Engineer: The target is the DUF6974 domain-containing protein from Bacteria.
Target sequence: MLINITIQTFISQNELELSVSRWDQVKHEHMPKLHNLGLERYTTSRIWNQKEKHQLAHIFEYKDQNSMEACLPIWGSIEKLWREKITNKTQSFRGVQIDCLDAADTDG
Starting binder sequence: SEFTEEQEEYLDIYESVIDEYVENGLGDKLLAIFRNFLRRQFSGVSEEERERLFEDFRRALEAAQ

Modelled complex:
């Protein structure tokens, strides 16, 4: 499993919420294509413990590096379709999963 | 068409990002990504046809430079 953690920082809360709303509008059209290429899970959270910052955390779990790379053009095309620029900065961290302990595993 | 609708959509999407990748100096990376993508998603297509798709894409990348 390849894990990508991307922290997205916006200049305002309004731009953060616009970004969330835009993705909500289109996500069902795009997620099947991404899942088919090997995106296993996509989690988005609002970061609340960073004073005076407006941040989303995006956690992408890809089957492997080739799956992540195959998804990059899909993500690129999604951003191109909207053409509207939301001022933000991103920082990405990539790692290979070495362990995963899940509460469901202890029940099964 | 000799490809599924899903396969045609992927090809269109990959072509739509050529200019952006070339402008950022990432054309060679996109080409490598496309070759691996063909191997995985077009595995039911003949090797000859995958090579044709790859060469067409490579030429489109070169034309965008």
């Amino acid at each position: 499993m390849l894990i990508n953690i991307t922290i997205q920082t916006f200049i305002s809360q309004n731009e953060l919420e616009l970004s969330v709303s835009r993705w909500d509008q289109v996500k069902h059209e795009h997620m099947p294509k991404l899942h088919n290429l090997g995106l296993e899970r996509y989690t988005t959270s609002r970061i609340w413990n960073q004073k005076e910052k407006h941040q989303l955390a995006h956690i992408f779990e890809y089957k492997d590096q080739n799956s992540m790379e195959a998804c990059l053009p899909i993500w690129g095309s999604i951003e191109k379709l909207w053409r509207e620029k939301i001022t933000n900065k991103t920082q990405s961290f990539r790692g290979v999963q070495i362990d995963c302990l899940d509460a469901a595993d202890t029940d099964g | 068409s000799e490809f599924t609708e899903e396969q045609e959509e992927y090809l269109d999407i990959y072509e739509s990002v050529i200019d952006e990748y070339v402008e950022n100096g990432l054309g060679d990376k996109l080409l490598a990504i496309f070759r691996n993508f063909l191997r995985r998603q077009f595995s039911g297509v003949s090797e000859e046809e995958r090579e044709r798709l790859f060469e067409d894409f490579r030429r489109a990348l070169e034309a965008a430079q």

Analyst: The structures are computed, and every effect described here rests on a predicted interface score, not on a measurement.

Engineer: The first design is I13S + R40E, with one edit in helix 1 and one in helix 2. How does it compare with the starting binder?

Analyst: It scores far below the start, so neither edit is kept. In the start, the binder's Ile13 packs against the target's Lys33 and Ile74. Its Arg40 hydrogen-bonds to the backbone of the target's Leu37 and Asn66 and to Ser67, and also packs on Asn66 and Ser67. With both edits, the binder's predicted placement is too uncertain to read new contacts from. Ser13 is smaller and more polar than isoleucine, and Glu40 reverses arginine's charge, so either could plausibly hurt. The pair doesn't tell us which one does.

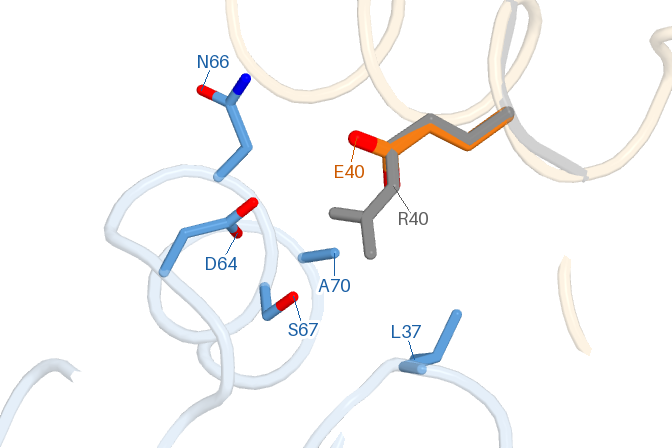
R40E near the target's Leu37, Asp64, Asn66, Ser67 and Ala70, with the old side chain in gray, the new one in orange and the target's residues in blue. Each close-up shows one of several predicted models, with close polar atoms joined by dashes; only those that persist from model to model count as bonds in the text.

Engineer: Next is a single edit in helix 1, Y10N. What happens?

Analyst: Y10N is predicted to bind much more weakly, and the start remains the running best. Tyr10 does several jobs at once: it packs on the target's Lys33, Leu37 and Ile74, and it hydrogen-bonds to Asn36 and to the backbone of Lys33. Asn10 leaves the binder without a reliable predicted position. The likely reason is the lost aromatic ring, since asparagine is polar but much too small to cover the same surface.

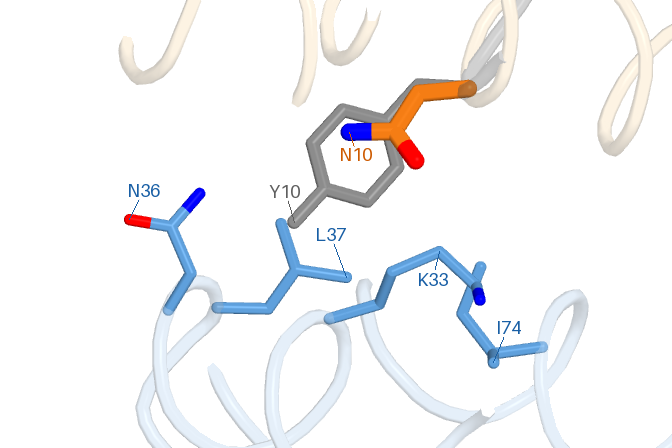
Y10N beside the target's Lys33, Asn36, Leu37 and Ile74.

Engineer: And Y10G + Y14E, two edits in the same helix?

Analyst: By the score it is inferior by a wide margin, and the start stands. Gly10 has no side chain to replace the tyrosine's contacts. At the other position, Tyr14 packs on the target's Pro73 and hydrogen-bonds to the backbone of Ala70, whereas Glu14 is acidic and has no ring. The binding position again can't be predicted with confidence. Losing two aromatic side chains probably contributes, but the design doesn't divide the blame between them.

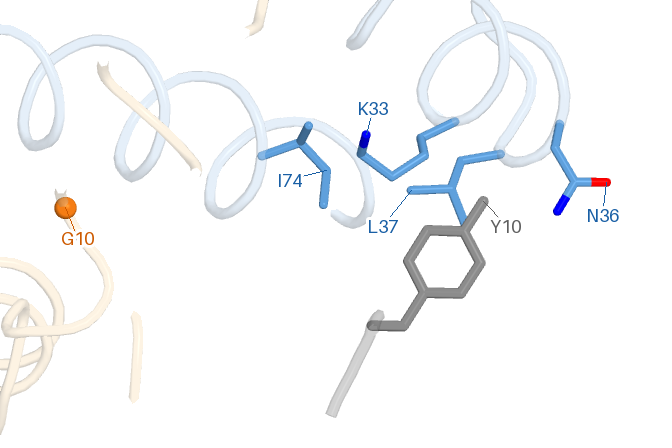
Y10G beside the target's Lys33, Asn36, Leu37 and Ile74.

Engineer: Now helix 2, with N36Y. Both chains have an Asn36, so I mean the binder's. Does the larger side chain change the score?

Analyst: Yes, it scores below the start, a plain loss but not one of the large ones. The binder's Asn36 only grazes the target's Asn66. Tyr36 does much more: it packs on Asn66, Ser67 and Ala70, and hydrogen-bonds to Ser67 and to the backbone of Leu37.

Engineer: Then why doesn't the score rise?

Analyst: The whole binder shifts. Lys29 gains a salt bridge with the target's Glu69, Glu6 now packs on Lys33, and Ile13 trades Lys33 for Pro73. In exchange, Glu6 and Tyr10 both lose their hydrogen bonds to the target's Asn36. A plausible reading is that the bulky ring displaces an arrangement that already suits helix 1. The edit is not carried forward.

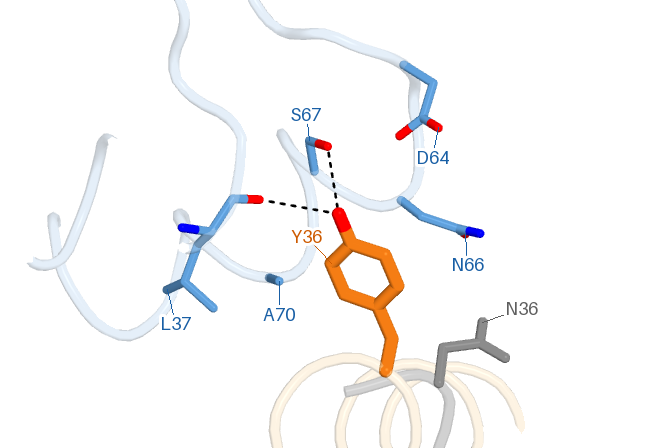
N36Y near the target's Leu37, Asp64, Asn66, Ser67 and Ala70.

Engineer: What about Y21T, near the end of helix 1?

Analyst: Y21T falls far below the running best, which is still the start. Tyr21 makes only light contact with the target's Leu72 and Pro73, so the size of the drop is surprising. Thr21 is smaller and has no ring, and the predicted placement becomes unreliable. The lost contacts alone don't account for that.

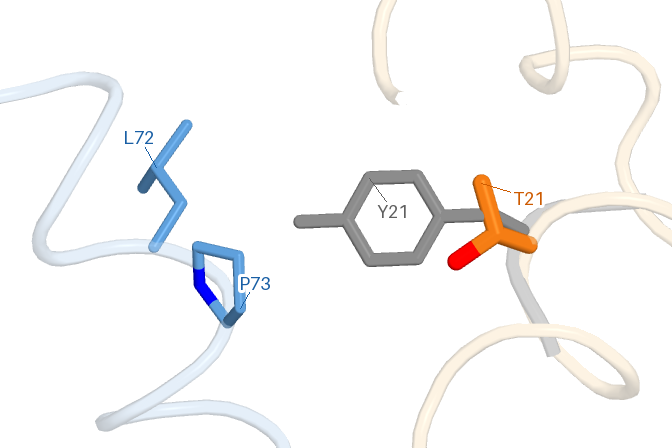
Y21T near the target's Leu72 and Pro73.

Engineer: Next, I33Y in helix 2.

Analyst: This one is predicted to bind far more weakly, so Ile33 stays. That isoleucine packs on the target's Glu69. With Tyr33 there is no trustworthy arrangement to inspect, but the new side chain is larger and carries a polar hydroxyl, so it may simply not fit the space isoleucine fills.

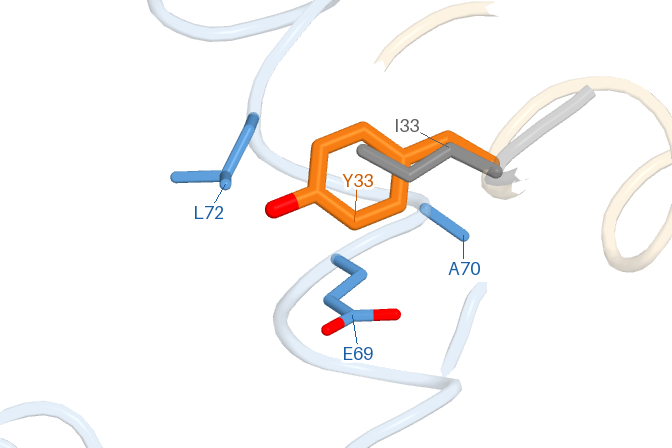
I33Y near the target's Glu69, Ala70 and Leu72.

Engineer: F37L + R40N returns to Arg40 and adds its neighbor Phe37. What is the result?

Analyst: A large loss by the score, and both edits are dropped. This time the complex can still be read. The binder's Phe37 packs on the target's Leu37, while its replacement, Leu37, only brushes that residue. Asn40 keeps no lasting contact with the target, so all of Arg40's hydrogen bonds and packing disappear. Tyr10 also stops packing on Ile74. Asparagine is shorter than arginine and uncharged, which probably explains its lost reach, but the two edits' shares of the drop can't be separated.

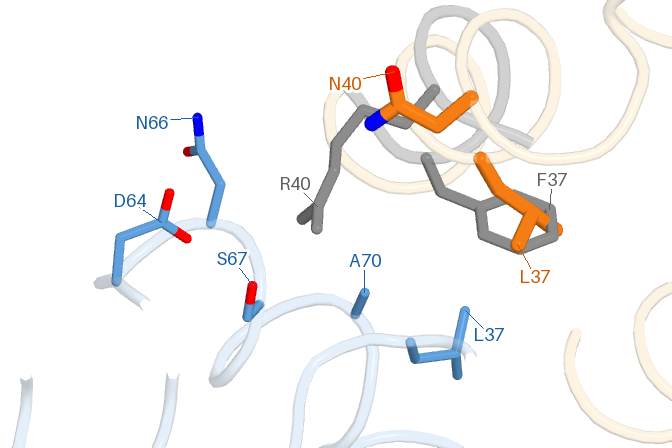
R40N and F37L near the target's Leu37, Asp64, Asn66, Ser67 and Ala70.

Engineer: Then V17H + K29R, one edit in each of the first two helices?

Analyst: It scores far below the running best, and the start is retained. Val17 packs on the target's Pro73 and Ser77. Lys29 has no settled contact, and K29R preserves its positive charge. Neither new side chain can be placed with confidence. Histidine is more polar than valine, so V17H is the more natural suspect, though this pair can't prove it.

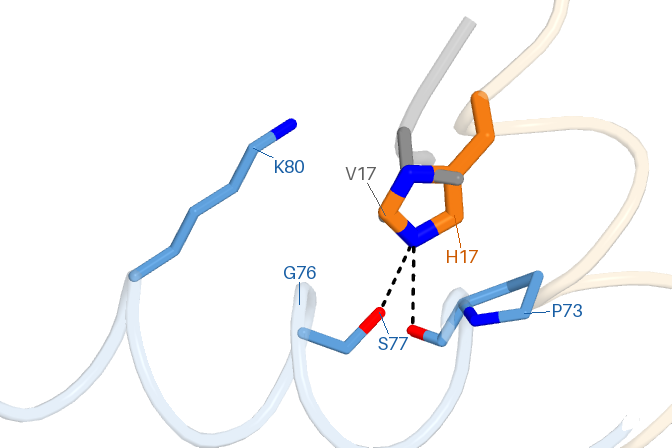
V17H near the target's Pro73, Gly76, Ser77 and Lys80.

Engineer: Y14L + I33A revisits two positions. How does it do?

Analyst: Much worse by the score, so both original residues remain. Leu14 is greasy but has neither tyrosine's ring nor its hydroxyl, so it can't make the hydrogen bond to the backbone of Ala70. Ala33 is much smaller than the isoleucine that packs on Glu69. The predicted binding position is unreliable once more. Both losses are plausible causes, and they arrive together.

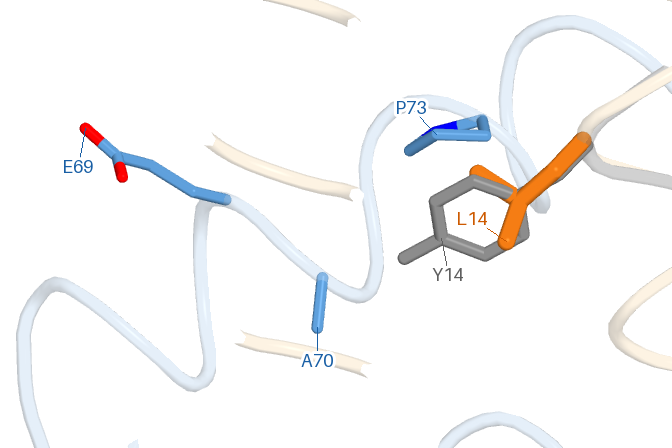
Y14L near the target's Glu69, Ala70 and Pro73.

Engineer: Now Q41H alone, in helix 2.

Analyst: Q41H is superior by the score, a clear gain, and becomes the running best. Gln41 packs on the target's Leu37 and hydrogen-bonds to Asn36. His41 keeps the packing but gives up that hydrogen bond. Next to it, Arg40 loses its hydrogen bond to the backbone of Asn66 and gains a salt bridge with Asp64. That new pairing of opposite charges may be what outweighs the losses. From here on, designs carry His41.

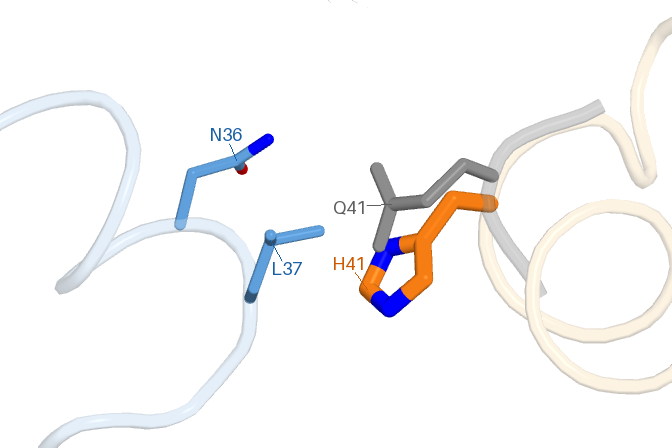
Q41H beside the target's Asn36 and Leu37.

Engineer: With His41 in place, what does Y14F do? It removes only the hydroxyl.

Analyst: It is predicted to bind far more weakly, and the running best is unchanged. Phe14 still packs on Pro73, as tyrosine does, but the hydrogen bond to the backbone of Ala70 is gone. Because this is a single edit that keeps the ring, it points to the hydroxyl as the important part. The ring alone is not enough here.

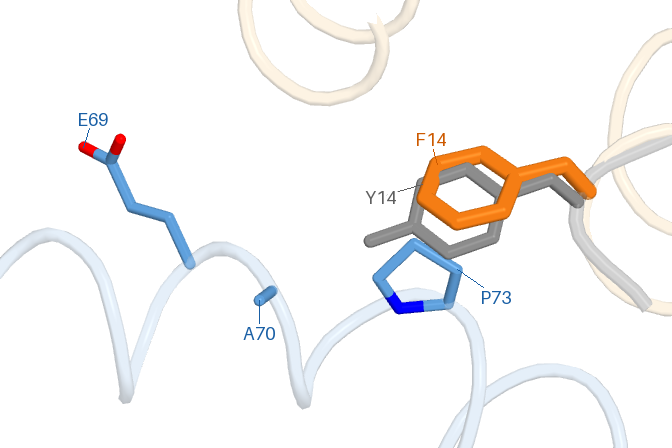
Y14F near the target's Glu69, Ala70 and Pro73.

Engineer: I13F + R40L tests both positions from the first design again, this time with greasy side chains.

Analyst: The score drops a long way, and neither edit is kept. Phe13 is bulkier than the isoleucine that packs on Lys33 and Ile74. Leu40 has no charge, so it cannot form Arg40's salt bridge with Asp64. The model settles on no dependable placement. Arg40 has now been replaced by an acidic, a polar and a greasy residue, always with a large loss and always alongside another edit. A need for its positive charge fits all three.

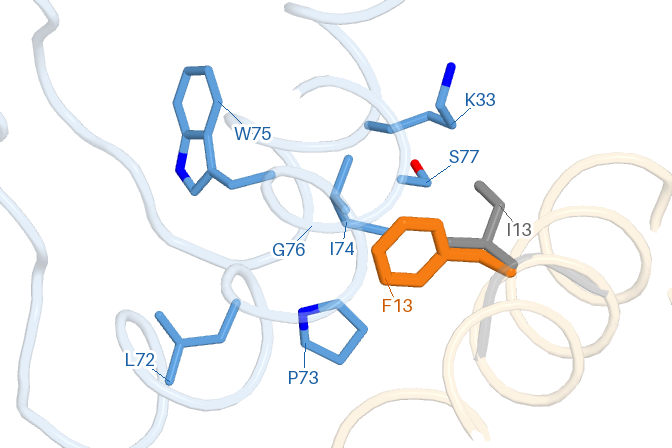
I13F near the target's Lys33, Leu72, Pro73, Ile74, Trp75, Gly76 and Ser77.

Engineer: K29R + A32G brings back K29R with a different partner. What changes?

Analyst: This design scores above the running best, a plain improvement, and both edits are carried forward with His41. The contacts don't explain it. Arg29 lies close to the target's Arg94, and two like charges should, if anything, repel. Neither Ala32 nor Gly32 touches the target steadily. The gain belongs to the pair. It also shows that Arg29 is tolerated in this setting, which adds to the suspicion about V17H.

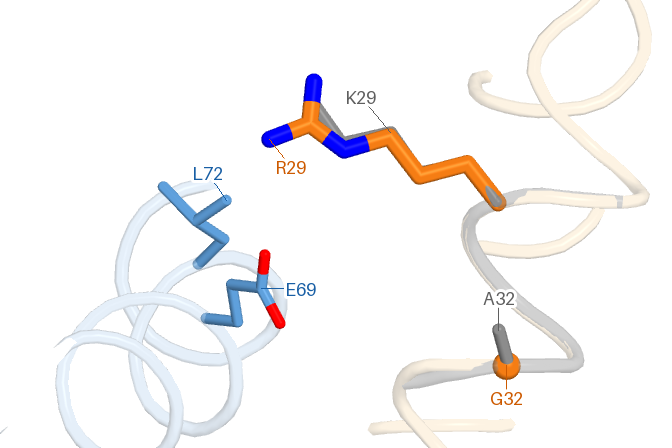
K29R and A32G near the target's Glu69 and Leu72.

Engineer: Q7R, early in helix 1?

Analyst: Q7R is far inferior by the score, so Gln7 stays. Gln7 has no steady contact with the target, and the binder carrying Arg7 can't be placed reliably. Nothing at the interface explains the drop. The edit does add a positive charge, but linking that to the loss would be guesswork.

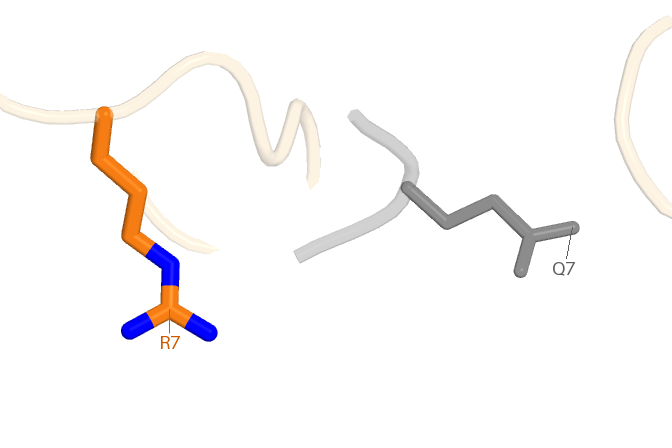
Q7R, with no target residue close enough to be drawn.

Engineer: E20D + H41F changes the residue at 41 again. Does it hold up?

Analyst: No, it scores far below the running best, and Glu20 and His41 remain. Glu20 packs on the target's Lys80. Asp20 instead forms a salt bridge with Arg83, while Phe41 still packs on Leu37, as His41 does. On contacts alone, this looks acceptable, so they don't explain the large loss. Aspartate is shorter than glutamate and phenylalanine lacks histidine's polarity, but neither difference is isolated here.

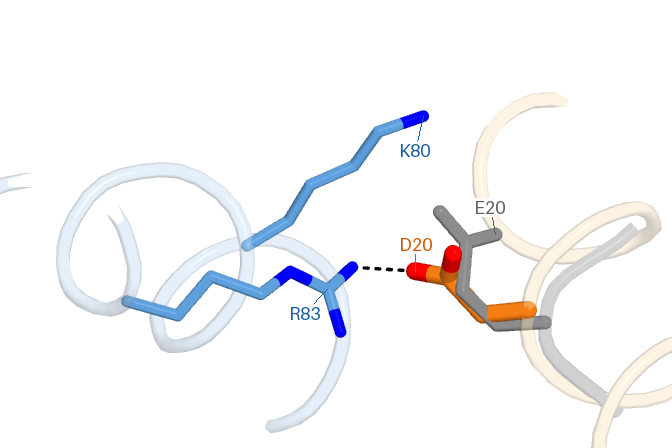
E20D near the target's Lys80 and Arg83.

Engineer: And E6L + F54Y, with one edit in helix 1 and one in helix 3?

Analyst: The score is essentially level with the running best, so the edits aren't adopted. Glu6 hydrogen-bonds to the target's Asn36, while the greasy Leu6 only skims Lys33 and Asn36. Residue 54 has no steady target contact before or after. The Glu6 hydrogen bond may therefore contribute little, unless F54Y hides a cost.

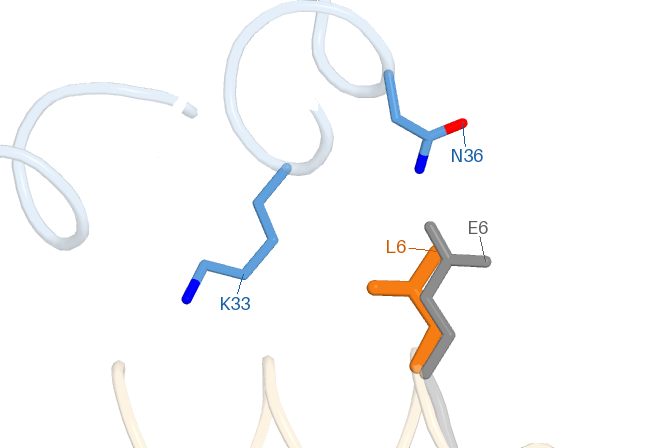
E6L near the target's Lys33 and Asn36.

Engineer: Which design finishes as the overall best?

Analyst: The one carrying K29R + A32G + Q41H. It scores far above the starting binder.
Final binder sequence: SEFTEEQEEYLDIYESVIDEYVENGLGDRLLGIFRNFLRRHFSGVSEEERERLFEDFRRALEAAQ

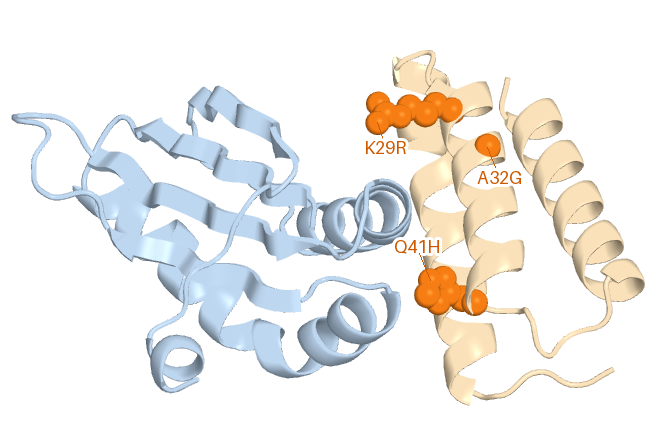
The whole final complex, with the target in pale blue, the binder in pale orange and the side chains that differ from the start as orange spheres.

Engineer: What does this target want from a binder?

Analyst: The predictions favor two helices lying against the target's Lys33 to Leu37 stretch and its Asn66 to Lys80 region. In helix 1, position 10 wants tyrosine, which combines broad packing with hydrogen bonds. Position 14 also wants tyrosine, and there the hydroxyl matters as well as the ring. Keep Tyr21 too, though its light contacts don't show why.

Engineer: And the greasy positions?

Analyst: Ile33 is favored over the larger tyrosine, and probably over alanine. Ile13, Val17 and Phe37 look worth keeping for their packing, but they were only changed alongside other residues, so that advice is less certain.

Engineer: What about charge and polarity?

Analyst: Position 40 appears to want arginine, near Asp64, Asn66 and Ser67. Histidine is favored over glutamine at 41, while phenylalanine there is doubtful. Position 6 seems more forgiving. Avoid small replacements for the key tyrosines, a bulky ring at 36, and the assumption that more contacts mean a better score. Be careful even away from the interface: Q7R is predicted to be costly and K29R + A32G helpful, and the contacts explain neither.